The chemical problem at this site is to cover greasy side chains while also satisfying exposed backbone groups and a rim of charges. The target, the bacterial putative regulatory protein E3J42_01890, presents a valine-rich strand flanked by helices, and the binder is a 91-residue miniprotein. Nobody has measured binding here; every structure and outcome comes from prediction.

Target sequence: MSTELVHVGFGNIVAINKVVAVVLPGSAPIKRMMQAGKSKELLVDLTSGRKPKAVLVMDSGHIVLVAIGPETIAGRLAASRRIEAKKA

Starting binder: EEYYFFFSDGGRRLLRRALEDLKRRGLLTRESAIRAARDAVKSFLRRLFGGDDGGSKNNNGSMTDDDIRDFVREMSPSLERLVDELLRELQ

The binder lays its N-terminal loop along the target's Val20 to Val23, while its second and third helices cover the area around the target's Met33. Swaps are always in the binder, and the residues they touch are the target's. Each mutant is made from the working design and compared with it.

The first mutant combines F6D, F7W, S8T and R12D. Binder Phe6 bonds to the Val20 backbone and rests on Leu77 and Ala78, Phe7 and Arg12 contact Arg81, and Ser8 meets Lys18, Val19 and Asp59. It comes out behind in the prediction. The binder repositions, with Asp6 pairing with Val22, Trp7 and Thr8 meeting Val20, and Asp12 disengaged. Trading a ring for a charge beside a greasy surface is a plausible cost.

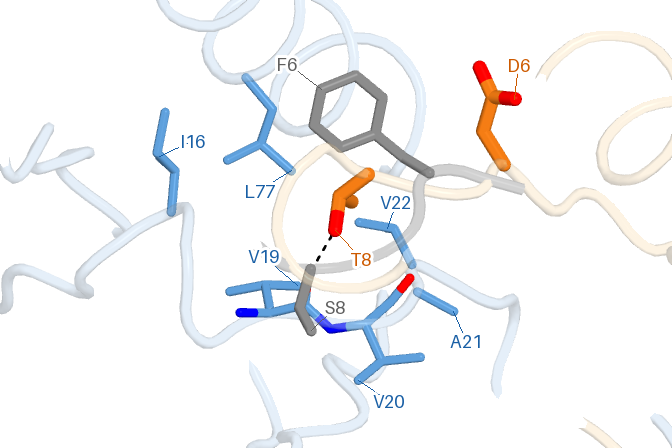
S8T and F6D near target Val19, Val20, Val22 and Leu77, with the old binder laid onto the new pose, old side chains gray, new ones orange and target residues blue. Each close-up shows one of several predicted models, with close polar atoms joined by dashes; the text follows the consensus of the predictions, so the two can differ.

Next come Y4G and S62V. Binder Tyr4 contacts Val22, Pro70, Glu71 and Ala74, while Ser62 grazes Ala36. Predicted binding is essentially unchanged. Neither new residue touches much, but binder Tyr3 moves over to Pro70 and Glu71, perhaps covering for the missing ring.

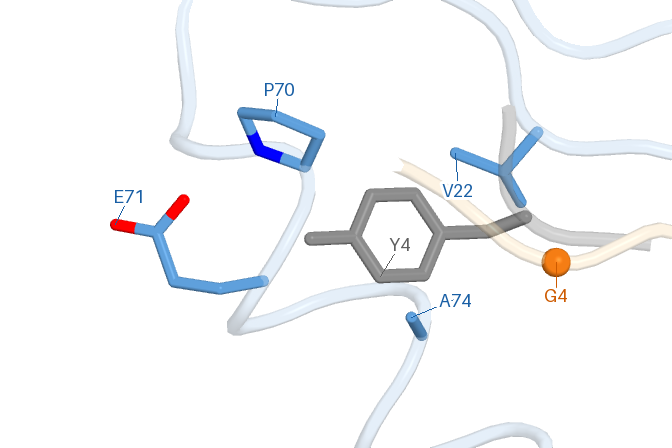
Y4G beside target Val22, Pro70, Glu71 and Ala74.

Now take E2M, D9R, T64K and F71I. Binder Glu2 brushes Leu24, Asp9 bonds to Asn17 and pairs with Arg81, Thr64 has no lasting partner, and Phe71 covers Val23, Ile30 and Met33. Predicted binding is reduced. No reliable placement emerges, so repulsion between the new arginine and target Arg81 is only a guess.

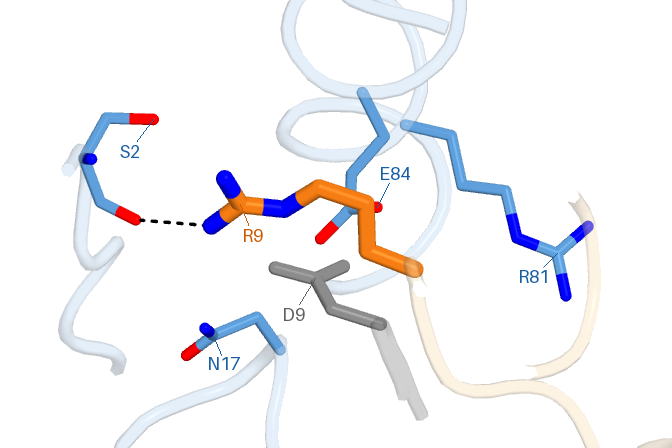
D9R with target Asn17, Arg81 and Glu84.

F49Y alters a binder ring that sits among Met33, Ala36, Gly61 and Ile63. The modelled interface improves, and this becomes the working design. Tyrosine retains those neighbours, adds Gly37 and hydrogen-bonds to the Gly61 backbone. With only one swap, the inference is fairly direct: the hydroxyl finds a polar partner without sacrificing the ring's burial.

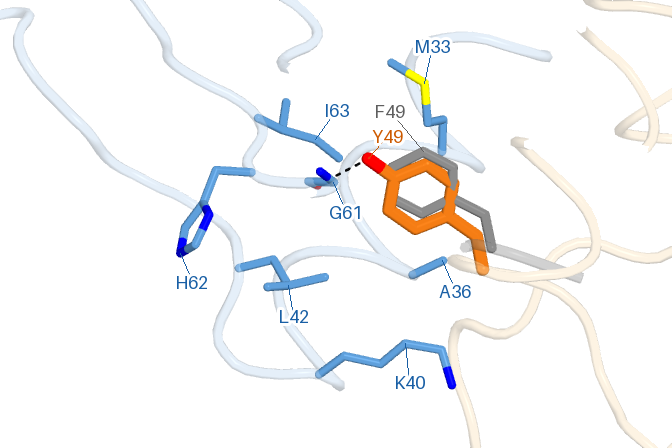
F49Y among target Met33, Ala36, Gly61 and Ile63.

Consider E2N, F5I, S62V and M63F. Binder Glu2 touches Leu24, Phe5 touches Ala21, Ser62 skims Ala36 and Lys40, and Met63 meets Met33. The prediction comes out level. Asn2 gains a backbone bond to Leu24, Ile5 meets Val20, and Phe63 spreads over Pro29, Arg32 and Met33. Binder Asp70 loses its salt bridge to Arg32, so gains and losses may cancel.

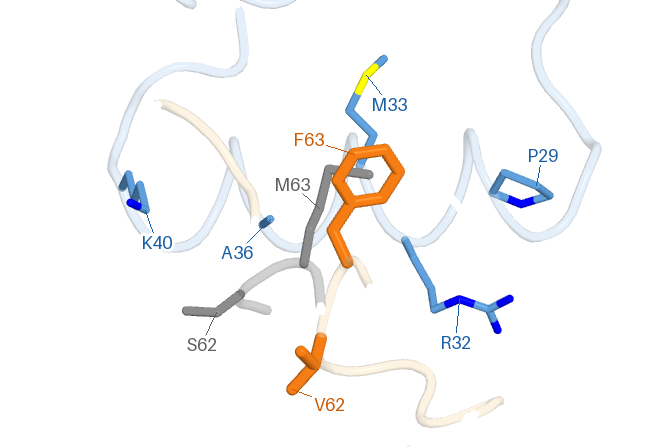
M63F and S62V near target Pro29, Arg32, Met33 and Ala36.

D9G and D70S remove two binder acids, the first lying against Asn17, the second touching Pro29 and pairing with Arg32. Expected affinity stays about the same. The binder settles differently, with Gly9 only skimming Asn17 and Ser70 still on Pro29. Neither charge appears essential.

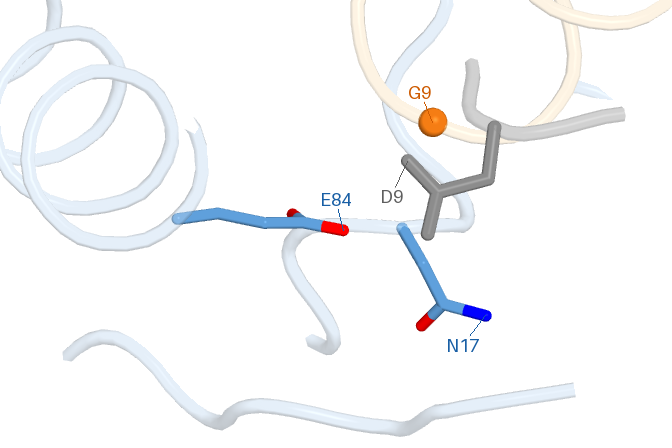
D9G beside target Asn17 and Glu84.

Another mutant carries Y4Q, F6Y, S62E and E74Q. Binder Tyr4 and Phe6 pair with the strand and lean on the helix bearing Ala74, Ser62 grazes Ala36 and Lys40, and Glu74 bonds to Ser27 beside Pro29. The modelled interface deteriorates. Tyr6 takes over Val22, Pro70 and Ala74, while the other new residues make only glancing contact. Losing the Ser27 bond may contribute, but no swap is isolated.

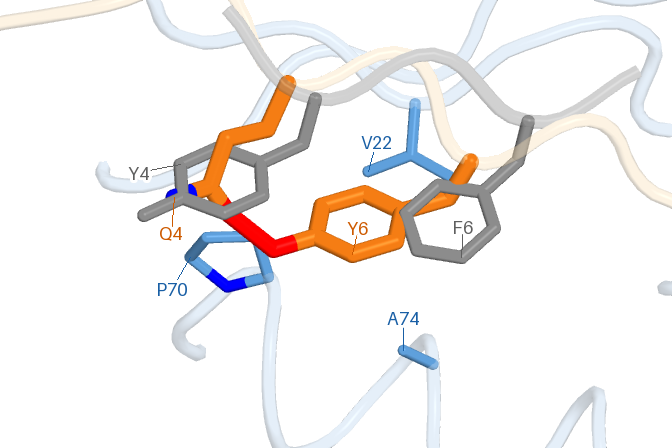
F6Y and Y4Q near target Val22, Pro70 and Ala74, with the old binder laid onto the new pose.

Then there are Y4F, Y49D, N60D and D67R. Binder Tyr4 contacts Val22 and the Pro70 region, Tyr49 fills its pocket by Met33, Asn60 bonds through its backbone to Ser39, and Asp67 pairs with Arg32. This set is predicted to diminish binding sharply, and the complex cannot be modelled with confidence. Putting an acid in a greasy pocket and an arginine opposite Arg32 are both likely liabilities.

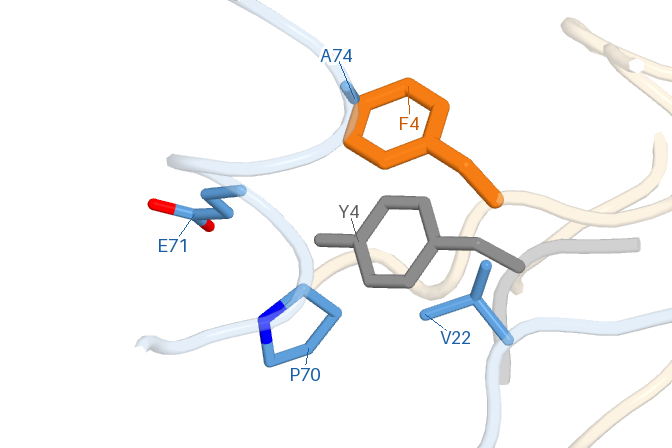
Y4F with target Val22, Pro70, Glu71 and Ala74.

D9G, L48V, D67Y and F71I change the binder's contacts with, respectively, Asn17, Ser60 and Gly61, Arg32, and Ile30 and Met33. The mutant comes out far behind in the prediction, again without a trustworthy arrangement. Since D9G was tolerated earlier, suspicion falls on the others, including another loss of the binder's Asp67 salt bridge.

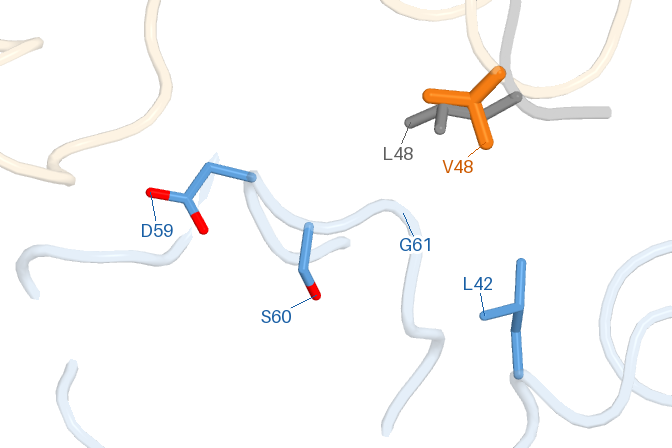
L48V near target Leu42, Asp59, Ser60 and Gly61.

What about E2I, F7E, N60R and D70W? Binder Glu2 touches Leu24, Phe7 brushes Val19, Val20 and Arg81, Asn60 bonds to Ser39, and Asp70 meets Pro29 and Arg32. Predicted binding hardly changes. Ile2 finds Pro70 and Glu71, Trp70 covers Pro29 and Ile30, and Glu7 and Arg60 hold nothing consistently. These positions seem permissive.

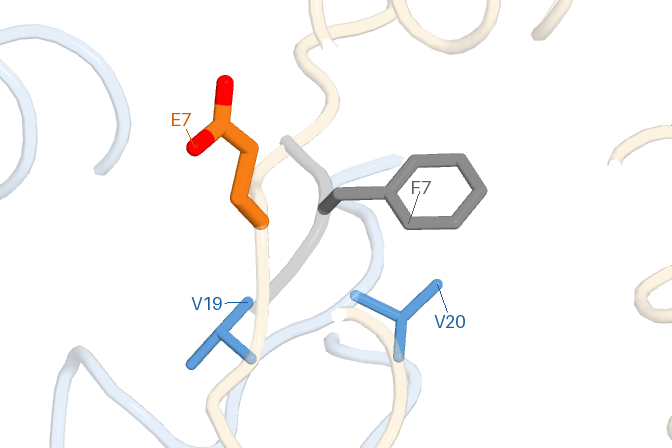
F7E beside target Val19 and Val20.

The next swaps are Y3P, Y4G, S8A and G54P. Binder Tyr3 contacts Val23, Ser27 and Ile30, Tyr4 contacts Val22 and the Pro70 region, Ser8 meets Lys18, Val19 and Asp59, and Gly54 has no regular partner. Together they are expected to enhance affinity, and all are carried forward. The loop slides along the strand: binder Gly4, Phe6, Ala8 and Gly10 now pair with the backbones of Leu24, Val22, Val20 and Val19. The prolines touch little or nothing. Shedding two bulky rings may let this more extensive pairing form.

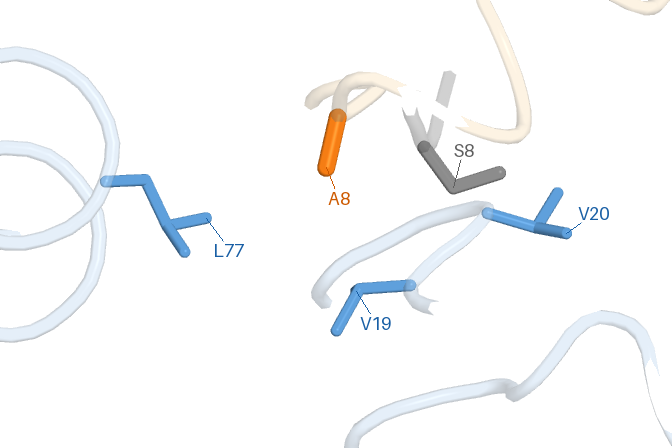
S8A near target Val19, Val20 and Leu77, with the old binder laid onto the new pose.

With F5M and D9P, the binder residues in question are Phe5, on Val23 and Ile30, and Asp9, loosely near Ile16, Asn17, Val19 and Arg81. Predicted binding is greatly improved, and both swaps join the working design. Met5 lies along Val23 and Leu24, and Pro9 nestles against Ile16 and Leu77. Proline plausibly suits this nonpolar spot and steadies the start of the binder's first helix, though methionine may share the credit.

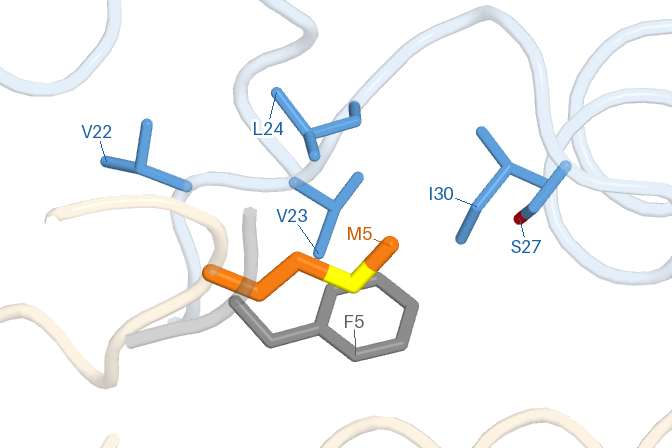
F5M among target Val23, Leu24, Ser27 and Ile30.

Now come P3W, L45F, F71Y and E74R. Binder Pro3 touches Glu71, Leu45 grazes Met33, Phe71 covers Val23, Ile30 and Met33, and Glu74 contacts Ser27 and Pro29. The modelled interface deteriorates badly. Trp3 stays on Glu71 and Phe45 reaches Met33 and Val57, but Tyr71 loses Met33 and Arg74 disengages. Crowding around Met33 and the missing Ser27 bond could both matter.

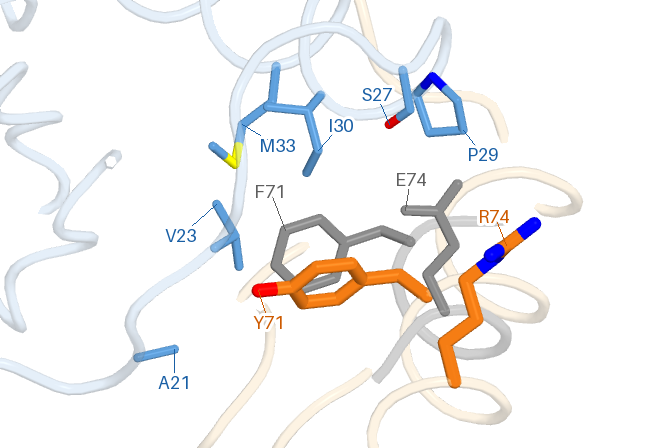
F71Y and E74R near target Val23, Ser27, Pro29, Ile30 and Met33.

Another combination is F6Y, G10A, L48H and F71V. Binder Phe6 rests on Val22, Pro70 and Ala74, Gly10 pairs with Val19, Leu48 touches Ser60 and Gly61, and Phe71 covers Val23, Ile30 and Met33. It comes out ahead in the prediction and becomes the working design. Tyr6 adds hydrogen bonds to the Pro70 and Ala74 backbones, Ala10 fits against Lys18, Val19 and Val20, His48 keeps Gly61, and Val71 meets Pro29 and Ile30. The hydroxyl and methyl look helpful, but F6Y also appeared in a mutant that fell behind, so context probably matters.

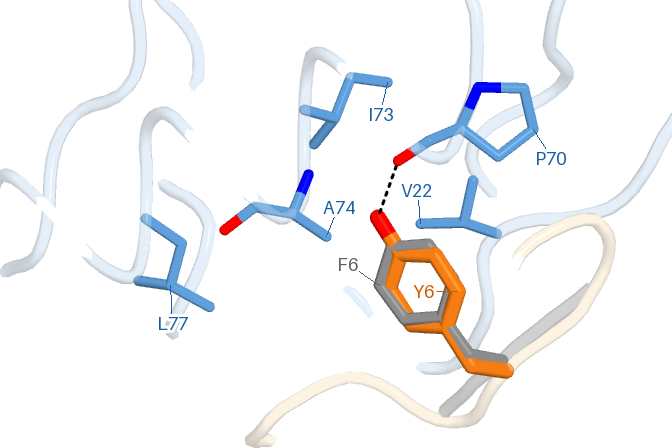
F6Y beside target Val22, Pro70, Ile73 and Ala74.

Take P3I, F7W, F44M and D70P. Binder Pro3 touches Glu71, Phe7 skims Val20 and Ala21, Phe44 covers Val20, Val57 and Asp59, and Asp70 meets Pro29 and Arg32. These are expected to reduce affinity. Trp7 gains contact, but Ile3 lets go, Met44 scarcely reaches Val20, and Pro70 retains only Pro29. Losing the broad ring is a likely cost, as is a proline within the binder's third helix.

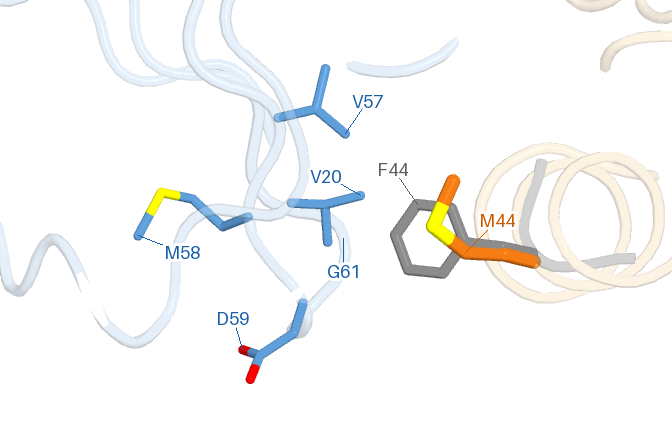
F44M near target Val20, Val57 and Asp59.

A10T alters the binder methyl tucked against Lys18, Val19 and Val20. The swap is predicted to diminish binding substantially. Threonine bonds to the Asn17 backbone but gives up alanine's contacts, including its backbone pairing with Val19, and binder Pro9 leaves Ile16. A branched side chain seems too large for a spot that accepts glycine and alanine.

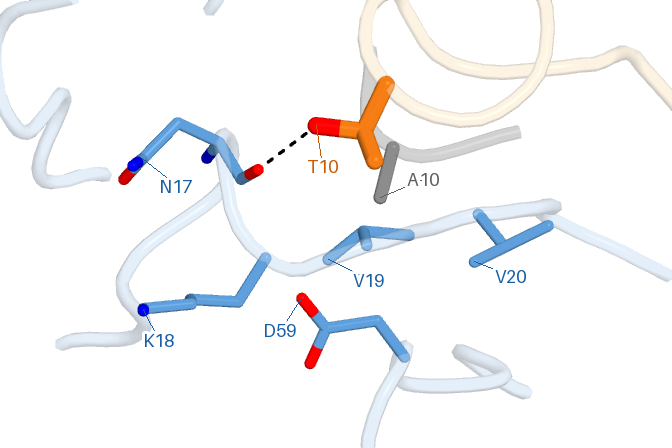
A10T among target Asn17, Lys18, Val19 and Val20.

The best design overall carries Y3P, Y4G, F5M, F6Y, S8A, D9P, G10A, L48H, F49Y, G54P and F71V. It comes out far ahead of the start in the prediction, with a confidently modelled interface.

Final binder: EEPGMYFAPAGRRLLRRALEDLKRRGLLTRESAIRAARDAVKSFLRRHYGGDDPGSKNNNGSMTDDDIRDVVREMSPSLERLVDELLRELQ

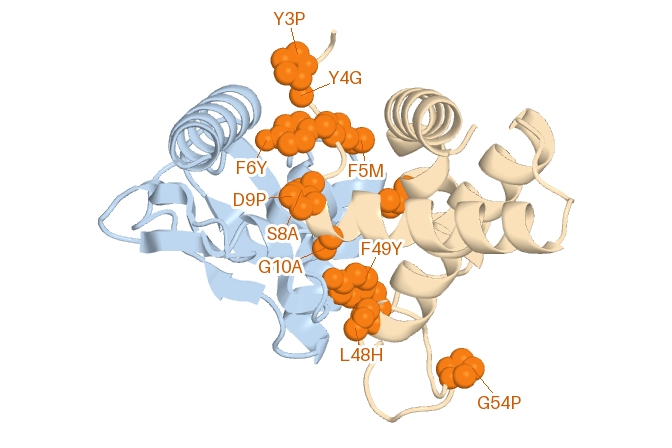
The final complex, with the target pale blue, the binder pale orange and side chains that differ from the start as orange spheres.

The predictions favor a binder that pairs its backbone with the target's strand through positions 6, 8 and 10, with alanine at 8 and 10, proline at 9 against target Ile16, and methionine at 5 on target Val23. They favor tyrosines at binder positions 6 and 49, where a ring can bury itself while its hydroxyl reaches target backbone, and phenylalanine at 44 over target Val20 and Val57. At the rim, they support keeping binder Asp67 opposite Arg32 and Glu74 by Ser27, although neither was changed alone. Binder positions 7 and 70 look more forgiving, and valine can serve at 71. The things to avoid, on these predictions, are a branched residue at binder position 10 and, less certainly, acids in place of buried rings or positive charge facing the target's arginines.